Nanobody mutations at the LivF6 interface

The target was LivF6, a bacterial protein, and the sequence used may represent one domain of it. The site lay mainly on strands from its N-terminal and C-terminal regions, together with a neighbouring helix and loops. All effects on binding were predictions drawn from computer-built interfaces, so neither structures nor outcomes were measured.

Target sequence: MTVLLELDNITAGYGKAPILHDICLNLDKGEIVCIIGPNGAGKSTVLRTVAGQLQPSRGTMAFKGRDLTCLSIAQRGRKGLIFIPQGMNIFPNLTVIENLEIAGALMKDSRALNAAVKEILQHYPMLDKKKNAFGRTLSGGERQVLALSRTRMLKPDLVLLDEPSLGLAPLVVDFIFDEIKEMGKGGSSVLLVEQNARKGLSVSHRGYVLELGRNRLTGTGAELLQSDEVRRLYLGG

Starting nanobody (VHH, 115 residues): QLQLVESGGGLVQAGGSMRLSCAASRNVIALPVGWHRQAPGKQRELVAKIVAMKTDYADSVKGRFTISRDNTKNTVYLQMNSLKVEDTAVYYCAAGRRNGPFTYWGQGTQVTVSS

Predicted complex (target, then binder):
Amino acid sequence: MTVLLELDNITAGYGKAPILHDICLNLDKGEIVCIIGPNGAGKSTVLRTVAGQLQPSRGTMAFKGRDLTCLSIAQRGRKGLIFIPQGMNIFPNLTVIENLEIAGALMKDSRALNAAVKEILQHYPMLDKKKNAFGRTLSGGERQVLALSRTRMLKPDLVLLDEPSLGLAPLVVDFIFDEIKEMGKGGSSVLLVEQNARKGLSVSHRGYVLELGRNRLTGTGAELLQSDEVRRLYLGG
Amino acid sequence: QLQLVESGGGLVQAGGSMRLSCAASRNVIALPVGWHRQAPGKQRELVAKIVAMKTDYADSVKGRFTISRDNTKNTVYLQMNSLKVEDTAVYYCAAGRRNGPFTYWGQGTQVTVSS
Repeated sequence: MTVLLELDNITAGYGKAPILHDICLNLDKGEIVCIIGPNGAGKSTVLRTVAGQLQPSRGTMAFKGRDLTCLSIAQRGRKGLIFIPQGMNIFPNLTVIENLEIAGALMKDSRALNAAVKEILQHYPMLDKKKNAFGRTLSGGERQVLALSRTRMLKPDLVLLDEPSLGLAPLVVDFIFDEIKEMGKGGSSVLLVEQNARKGLSVSHRGYVLELGRNRLTGTGAELLQSDEVRRLYLGG
Repeated sequence: QLQLVESGGGLVQAGGSMRLSCAASRNVIALPVGWHRQAPGKQRELVAKIVAMKTDYADSVKGRFTISRDNTKNTVYLQMNSLKVEDTAVYYCAAGRRNGPFTYWGQGTQVTVSS
């Protein structure tokens, strides 16, 4: 097993007080790892710190054996790290095709880009049907599929996903988690933050429970799903 | 670097109980941690380890020893019950890298079980 991402005693926060306190987390190549915990536990802050949107005050982060803390957001992207944030994760005033073209800006030439766009539209007929529509006209589910299509297009080493199922109808939630599962089978690694602990853990190889910005538990997805403590606190019994 | 400091050892009568503690200088939740022991004239042997939520024990201590940890205190414990004279040894706390050998070691604490 080859370690892809390793956080070692990361402390980070916005302005005056840290939100994360000495966070340790690792993720191997090909793994899906989920972060769960109550609101305010620091789950999204972990993703933003790894993505480069927040600089840690203490600790180290290694990705593919190299220190991330000295790398810009763009440099992390070139190393194969993609962050799909919660909320505005597409361009609402660009068409579906234009969103795909911008997402592929790091590809080596226009022929590769055009082929990748065609492949995405063949894979997602719902996007093909609306390929000339503006992103703002998409349903929440269609928007999220468009955002996730970047992973099929760019084939990153690591995908950071911030609550990808938030606010979506149950059938769409199932589809989104199936796509996350397919990322893992396709060789991408995934660090997933989910408020829906049952769904997040069920697609994950391993998980971390955060509370008040600190590590509380870790285990396999199966172990955490069967843990009396996790079931009582986060799974409804 | 990661430092491990054992405590709680001493003299105990056979049949008794003792709890060892291992204080880590940093958060070790993502690391395999364990206890080893070395009896006089013998090689060091693994007693117990914990990786995430999974524990493993040497056959000689199963049912009598329990490894646990408190991640909020960066502390690993070994609860030893029904102690035998054969359990007399220096006990070492150890930690490793994920999928690697144990590479961080404490100084050890003596446990002596008298008959």

Residues were numbered sequentially along each chain, without an antibody numbering scheme. In the starting model, the binder's CDR1 lay across target strands bearing Asp8, Cys24 and Asn215. CDR2 met target Thr218, Gly219 and the helix residues Glu223 and Leu224, while CDR3 reached the target's acidic Glu6, Asp28 and Glu31. Each candidate was a single mutation in the binder, made on the best design so far and compared with it.

1. Asn27Leu in CDR1 was predicted to weaken binding greatly. Binder Asn27 had hydrogen-bonded to target Asn215 and the backbone of Asp22, rested against Cys24, and used its own backbone to bond with Asn9. With leucine, the nanobody could not be placed reliably. Leucine is similar in size but has no amide, so the loss of side-chain hydrogen bonding was a likely cause. The starting design was kept.

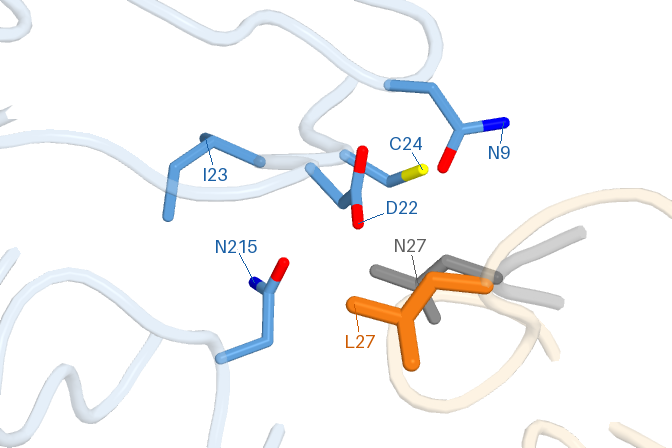
Asn27Leu, with the old side chain in gray, the new one in orange, and target Asn9, Asp22, Ile23, Cys24 and Asn215 in blue. The close-ups each come from a single predicted structure, whose polar contacts are dashed; the text follows the consensus of the predictions, so the two can differ.

2. With Ala30Thr in CDR1, the modelled interface improved. The alanine's backbone had hydrogen-bonded to target Asn26, whereas threonine lay against target Cys24. Binder Asn27 also lost its backbone bond to target Asn9. Closer packing by the slightly larger, branched side chain may have outweighed the lost hydrogen bonding. Thr30 was carried forward.

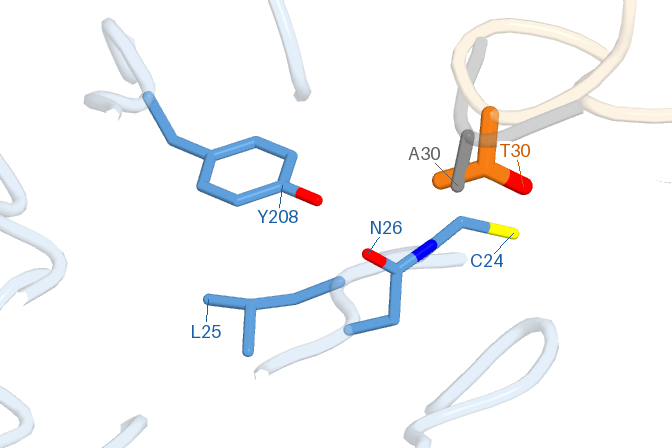
Ala30Thr beside target Cys24, Leu25, Asn26 and Tyr208.

3. Arg26Asn in CDR1 was expected to reduce affinity sharply. Binder Arg26 had formed a salt bridge with target Asp8, and the mutant had no dependable binding geometry. Asparagine is shorter and uncharged, so it probably could not replace that attraction. The mutation was dropped.

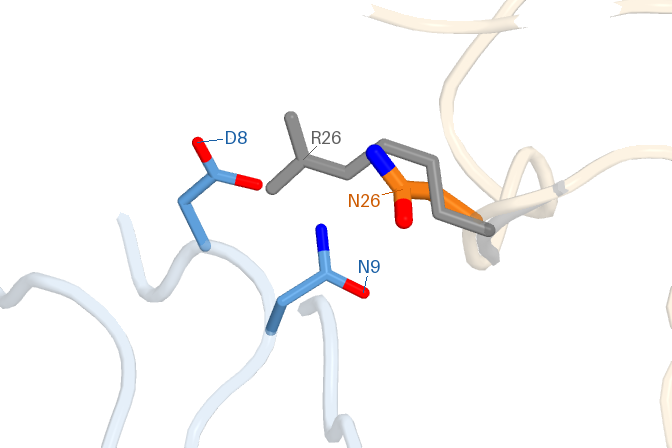
Arg26Asn with target Asp8 and Asn9.

4. Asn27Leu, now made alongside Thr30, again caused the modelled interface to deteriorate severely. Here binder Asn27 had no bond to target Asn9 but still engaged Asp22, Cys24 and Asn215. The leucine variant's placement was once more uncertain, which pointed to those remaining interactions as the important ones. Asn27 stayed.

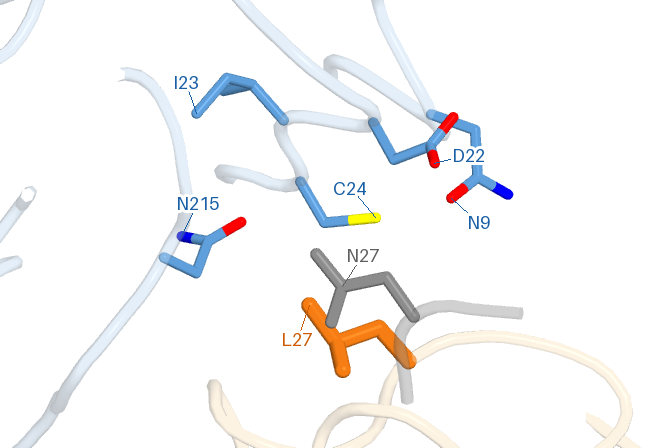
Asn27Leu among target Asn9, Asp22, Ile23, Cys24 and Asn215.

5. The Arg98Ala candidate, altered in CDR3, was predicted to bind far more weakly. Arginine had made a hydrogen bond to target Asn26 and a salt bridge with Asp28, although it sat near the target's positively charged Arg206. No convincing complex emerged with alanine. The favorable polar contacts apparently mattered more than any relief from repulsion, and Arg98 was retained.

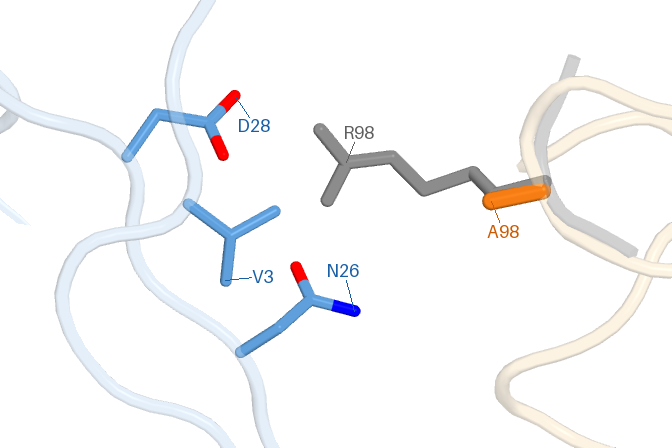
Arg98Ala laid onto the earlier design's pose, with target Val3, Asn26 and Asp28.

6. Ala52Leu in CDR2 was predicted to strengthen binding. Alanine had touched target Thr218, while leucine settled against Gly219, and neighbouring binder Met53 gained a backbone hydrogen bond to target Glu223. Because glycine has no side chain, it may have left room for a larger nonpolar group to lie close to the strand. This candidate, with Thr30 and Leu52, became the best design so far.

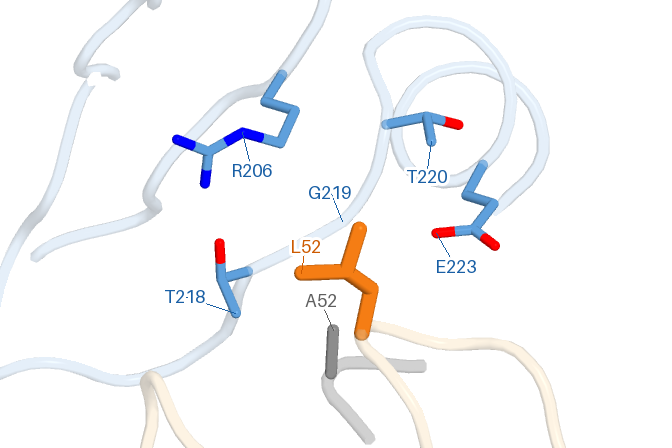
Ala52Leu near target Arg206, Thr218, Gly219, Thr220 and Glu223.

7. For Ile29Gln in CDR1, a large reduction in affinity was expected. Isoleucine had nestled against target Asn215, Leu217 and Thr218, and the glutamine variant had no well-defined position on the target. A flexible polar amide was presumably a poor substitute for a branched hydrocarbon beside Leu217. Ile29 was kept.

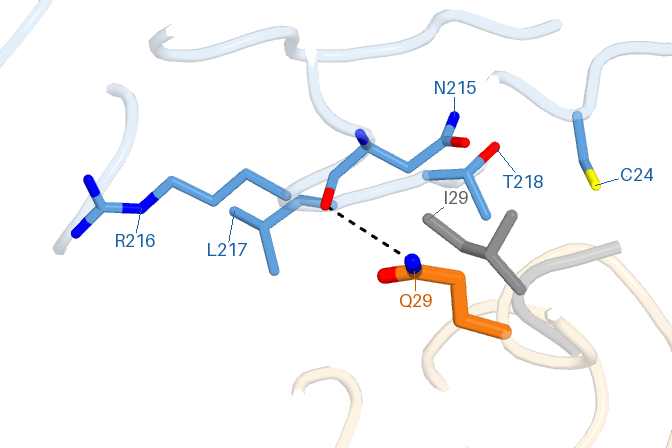
Ile29Gln with target Cys24, Asn215, Arg216, Leu217 and Thr218.

8. Arg26Phe made the modelled interface deteriorate markedly. The ring lay against target Asn9, but the salt bridge to Asp8 was gone, and binder Met53 lost contact with target Thr218. Taken with Arg26Asn, this suggested that the position needed positive charge, which neither a neutral amide nor aromatic bulk supplied. The candidate was set aside.

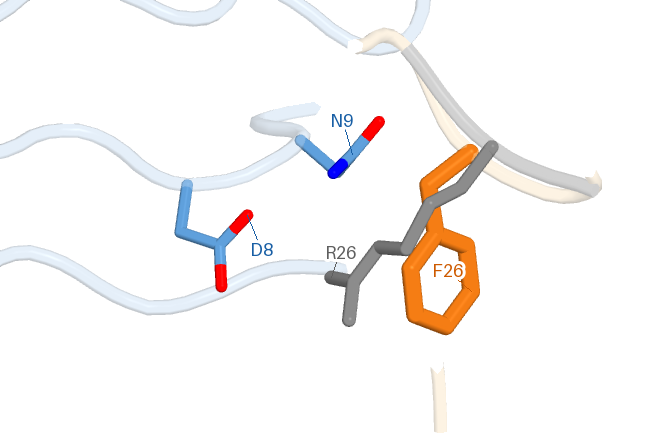
Arg26Phe beside target Asp8 and Asn9.

9. Met53Tyr in CDR2 was predicted to weaken binding substantially. Methionine had spanned target Thr218, Gly219, Glu223 and Leu224, with a backbone hydrogen bond to Glu223. Tyrosine kept only the packing against Gly219 and Glu223. Binder Leu52 also came away from target Gly219, though binder Arg98 gained contact with target Val3. The rigid ring probably fitted this surface less well than a flexible chain, and Met53 remained.

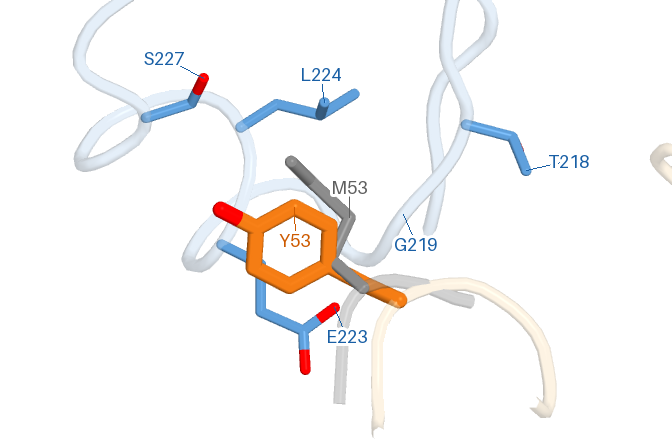
Met53Tyr with target Thr218, Gly219, Glu223, Leu224 and Ser227.

10. With Leu52Lys, the nanobody was predicted to bind much more weakly. Leucine's contact with target Gly219 gave way to a positive charge near target Arg206, and binder Met53 lost its backbone bond to target Glu223. Repulsion and poorer packing plausibly acted together. Leu52 was retained.

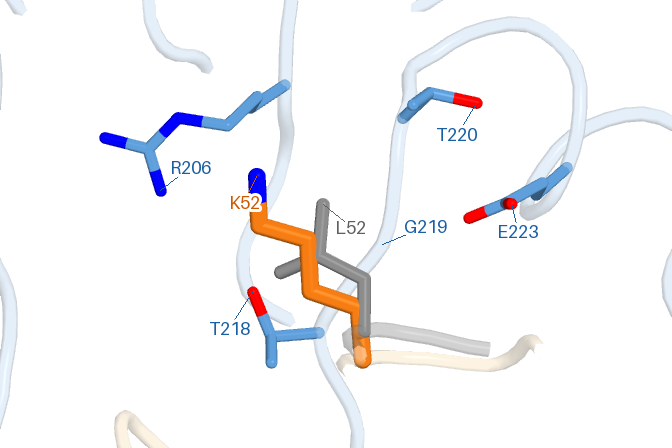
Leu52Lys near target Arg206, Thr218, Gly219, Thr220 and Glu223.

11. Asn27Glu was expected to reduce affinity greatly. Asparagine had bonded to target Asn215 and the Asp22 backbone while touching Cys24, but the glutamate variant gave no trustworthy arrangement. Glutamate is longer, cannot donate a side-chain hydrogen bond when charged, and would bring negative charge near Asp22. Any of these could have contributed, and the mutation was discarded.

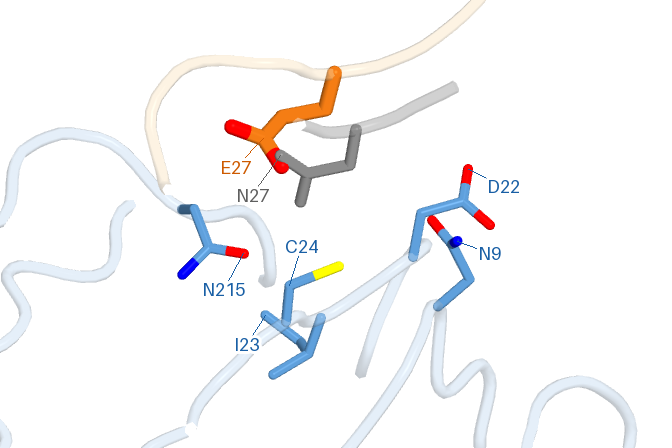
Asn27Glu among target Asn9, Asp22, Ile23, Cys24 and Asn215.

12. Pro32Arg in CDR1 was expected to enhance affinity. Neither residue made a persistent contact with the target. Elsewhere, binder Leu52 and Arg98 gained packing against target Arg206, and binder Arg97 formed a salt bridge with target Glu6, as it had in the starting model. Binder Met53 lost target Thr218, and binder Arg98 lost its hydrogen bond and packing with target Asn26. Removing proline's backbone constraint may have let the loops resettle, but the contacts did not establish a cause. Arg32 joined Thr30 and Leu52 in the best design so far.

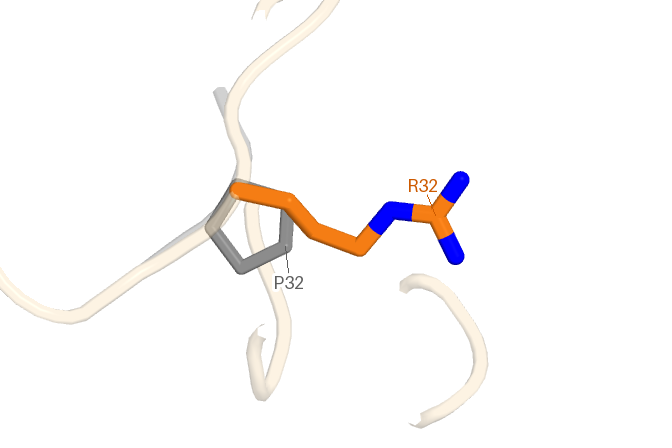
Pro32Arg, with no target residue close enough to be drawn.

13. After Thr30Phe, the modelled interface deteriorated severely. By this stage threonine fitted against target Cys24, Leu25, Asn26 and Tyr208, whereas the phenylalanine variant could not be positioned with any certainty. The ring was probably too large for a space that accommodated alanine or threonine. Thr30 stayed.

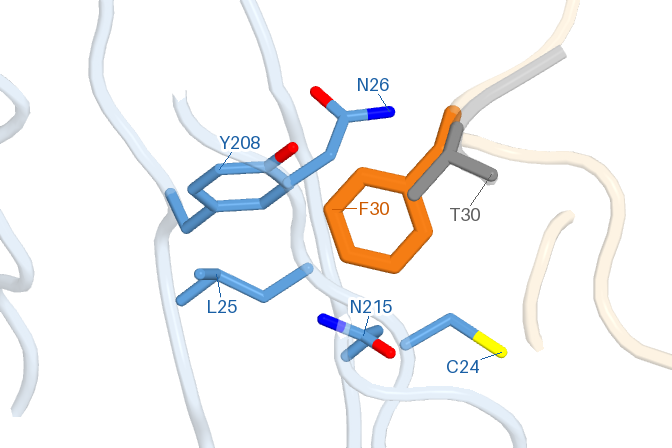
Thr30Phe laid onto the earlier design's pose, with target Cys24, Leu25, Asn26, Tyr208 and Asn215.

14. Asn27Trp was predicted to weaken binding drastically. Asparagine's contacts with target Asp22, Cys24 and Asn215 had persisted, but tryptophan left the binding orientation unresolved. Its indole can donate a hydrogen bond, yet was likely too bulky to reproduce the geometry of the small amide. Asn27 was kept again.

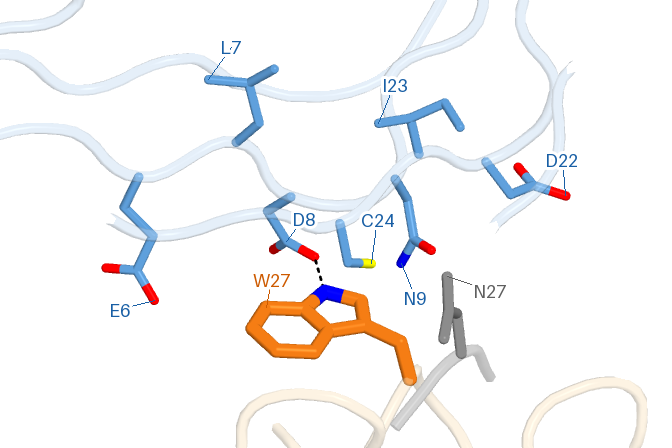
Asn27Trp with target residues including Glu6, Asp8, Asn9, Asp22 and Cys24.

15. The Met53Lys candidate was predicted to bind far more weakly. Methionine had lain along target Gly219, Glu223, Leu224 and Ser227, with its backbone bonded to Glu223. Lysine yielded no reliable complex, despite the nearby acidic residue. Together with the tyrosine result, this suggested a need for a side chain that was both flexible and nonpolar. The mutation was dropped.

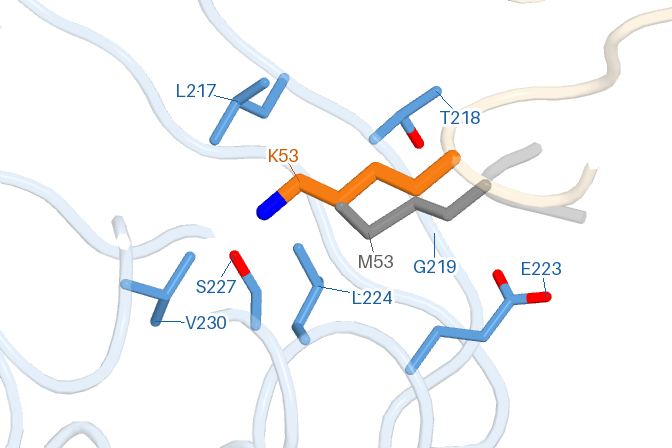
Met53Lys laid onto the earlier design's pose, with target residues including Gly219, Glu223, Leu224 and Ser227.

16. Thr30Val left predicted binding essentially unchanged. Valine touched target Cys24, Leu25, Asn26 and Tyr208, just as threonine had. The two have nearly the same branched shape, with a methyl in place of threonine's hydroxyl, so shape seemed to matter more than polarity here. With no clear gain, Thr30 was retained.

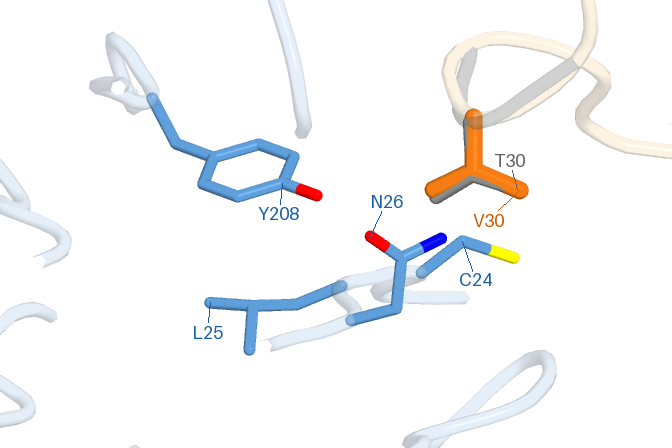
Thr30Val beside target Cys24, Leu25, Asn26 and Tyr208.

The best design overall was candidate 12, which combined Ala30Thr, Pro32Arg and Ala52Leu. Its interface was modelled with confidence, and it was predicted to bind much more tightly than the starting nanobody.

Final sequence: QLQLVESGGGLVQAGGSMRLSCAASRNVITLRVGWHRQAPGKQRELVAKIVLMKTDYADSVKGRFTISRDNTKNTVYLQMNSLKVEDTAVYYCAAGRRNGPFTYWGQGTQVTVSS

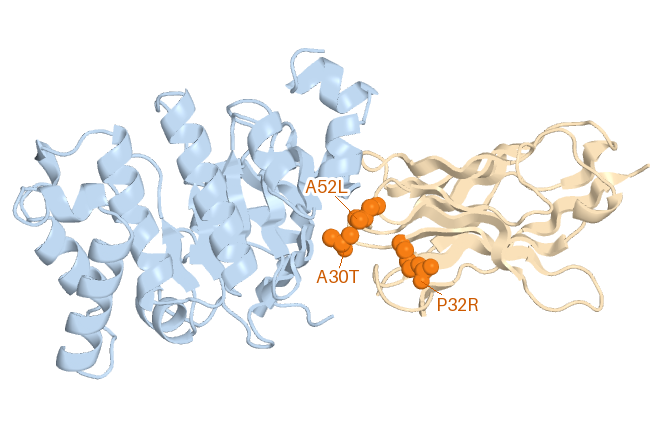
The whole final complex, with the target in pale blue, the binder in pale orange, and the side chains changed by Ala30Thr, Pro32Arg and Ala52Leu as orange spheres.

The predictions favored a binder that combined specific polar contacts with closely fitted packing. The polar positions were binder Arg26, a positive charge for target Asp8; binder Asn27, a small amide bonding to target Asn215 and the Asp22 backbone; and binder Arg98, which paired with target Asp28 and Glu31 in the final model. Binder Arg97 also paired with target Glu6, and framework Asn71 bonded to the backbone of target Arg216, but neither was varied.

For packing, the models favored a branched hydrophobic residue at binder position 29 against target Leu217, and a small branched threonine or valine at position 30 beside target Cys24 and Tyr208. In CDR2 they preferred leucine at 52 over target Gly219 and flexible methionine at 53 along the target helix. Arginine was preferred to proline at 32, apparently through an indirect effect. The predictions argued against removing the positive charge at 26 or 98, replacing the amide at 27, making 29 polar, placing an aromatic ring at 30 or 53, or introducing lysine at 52 or 53.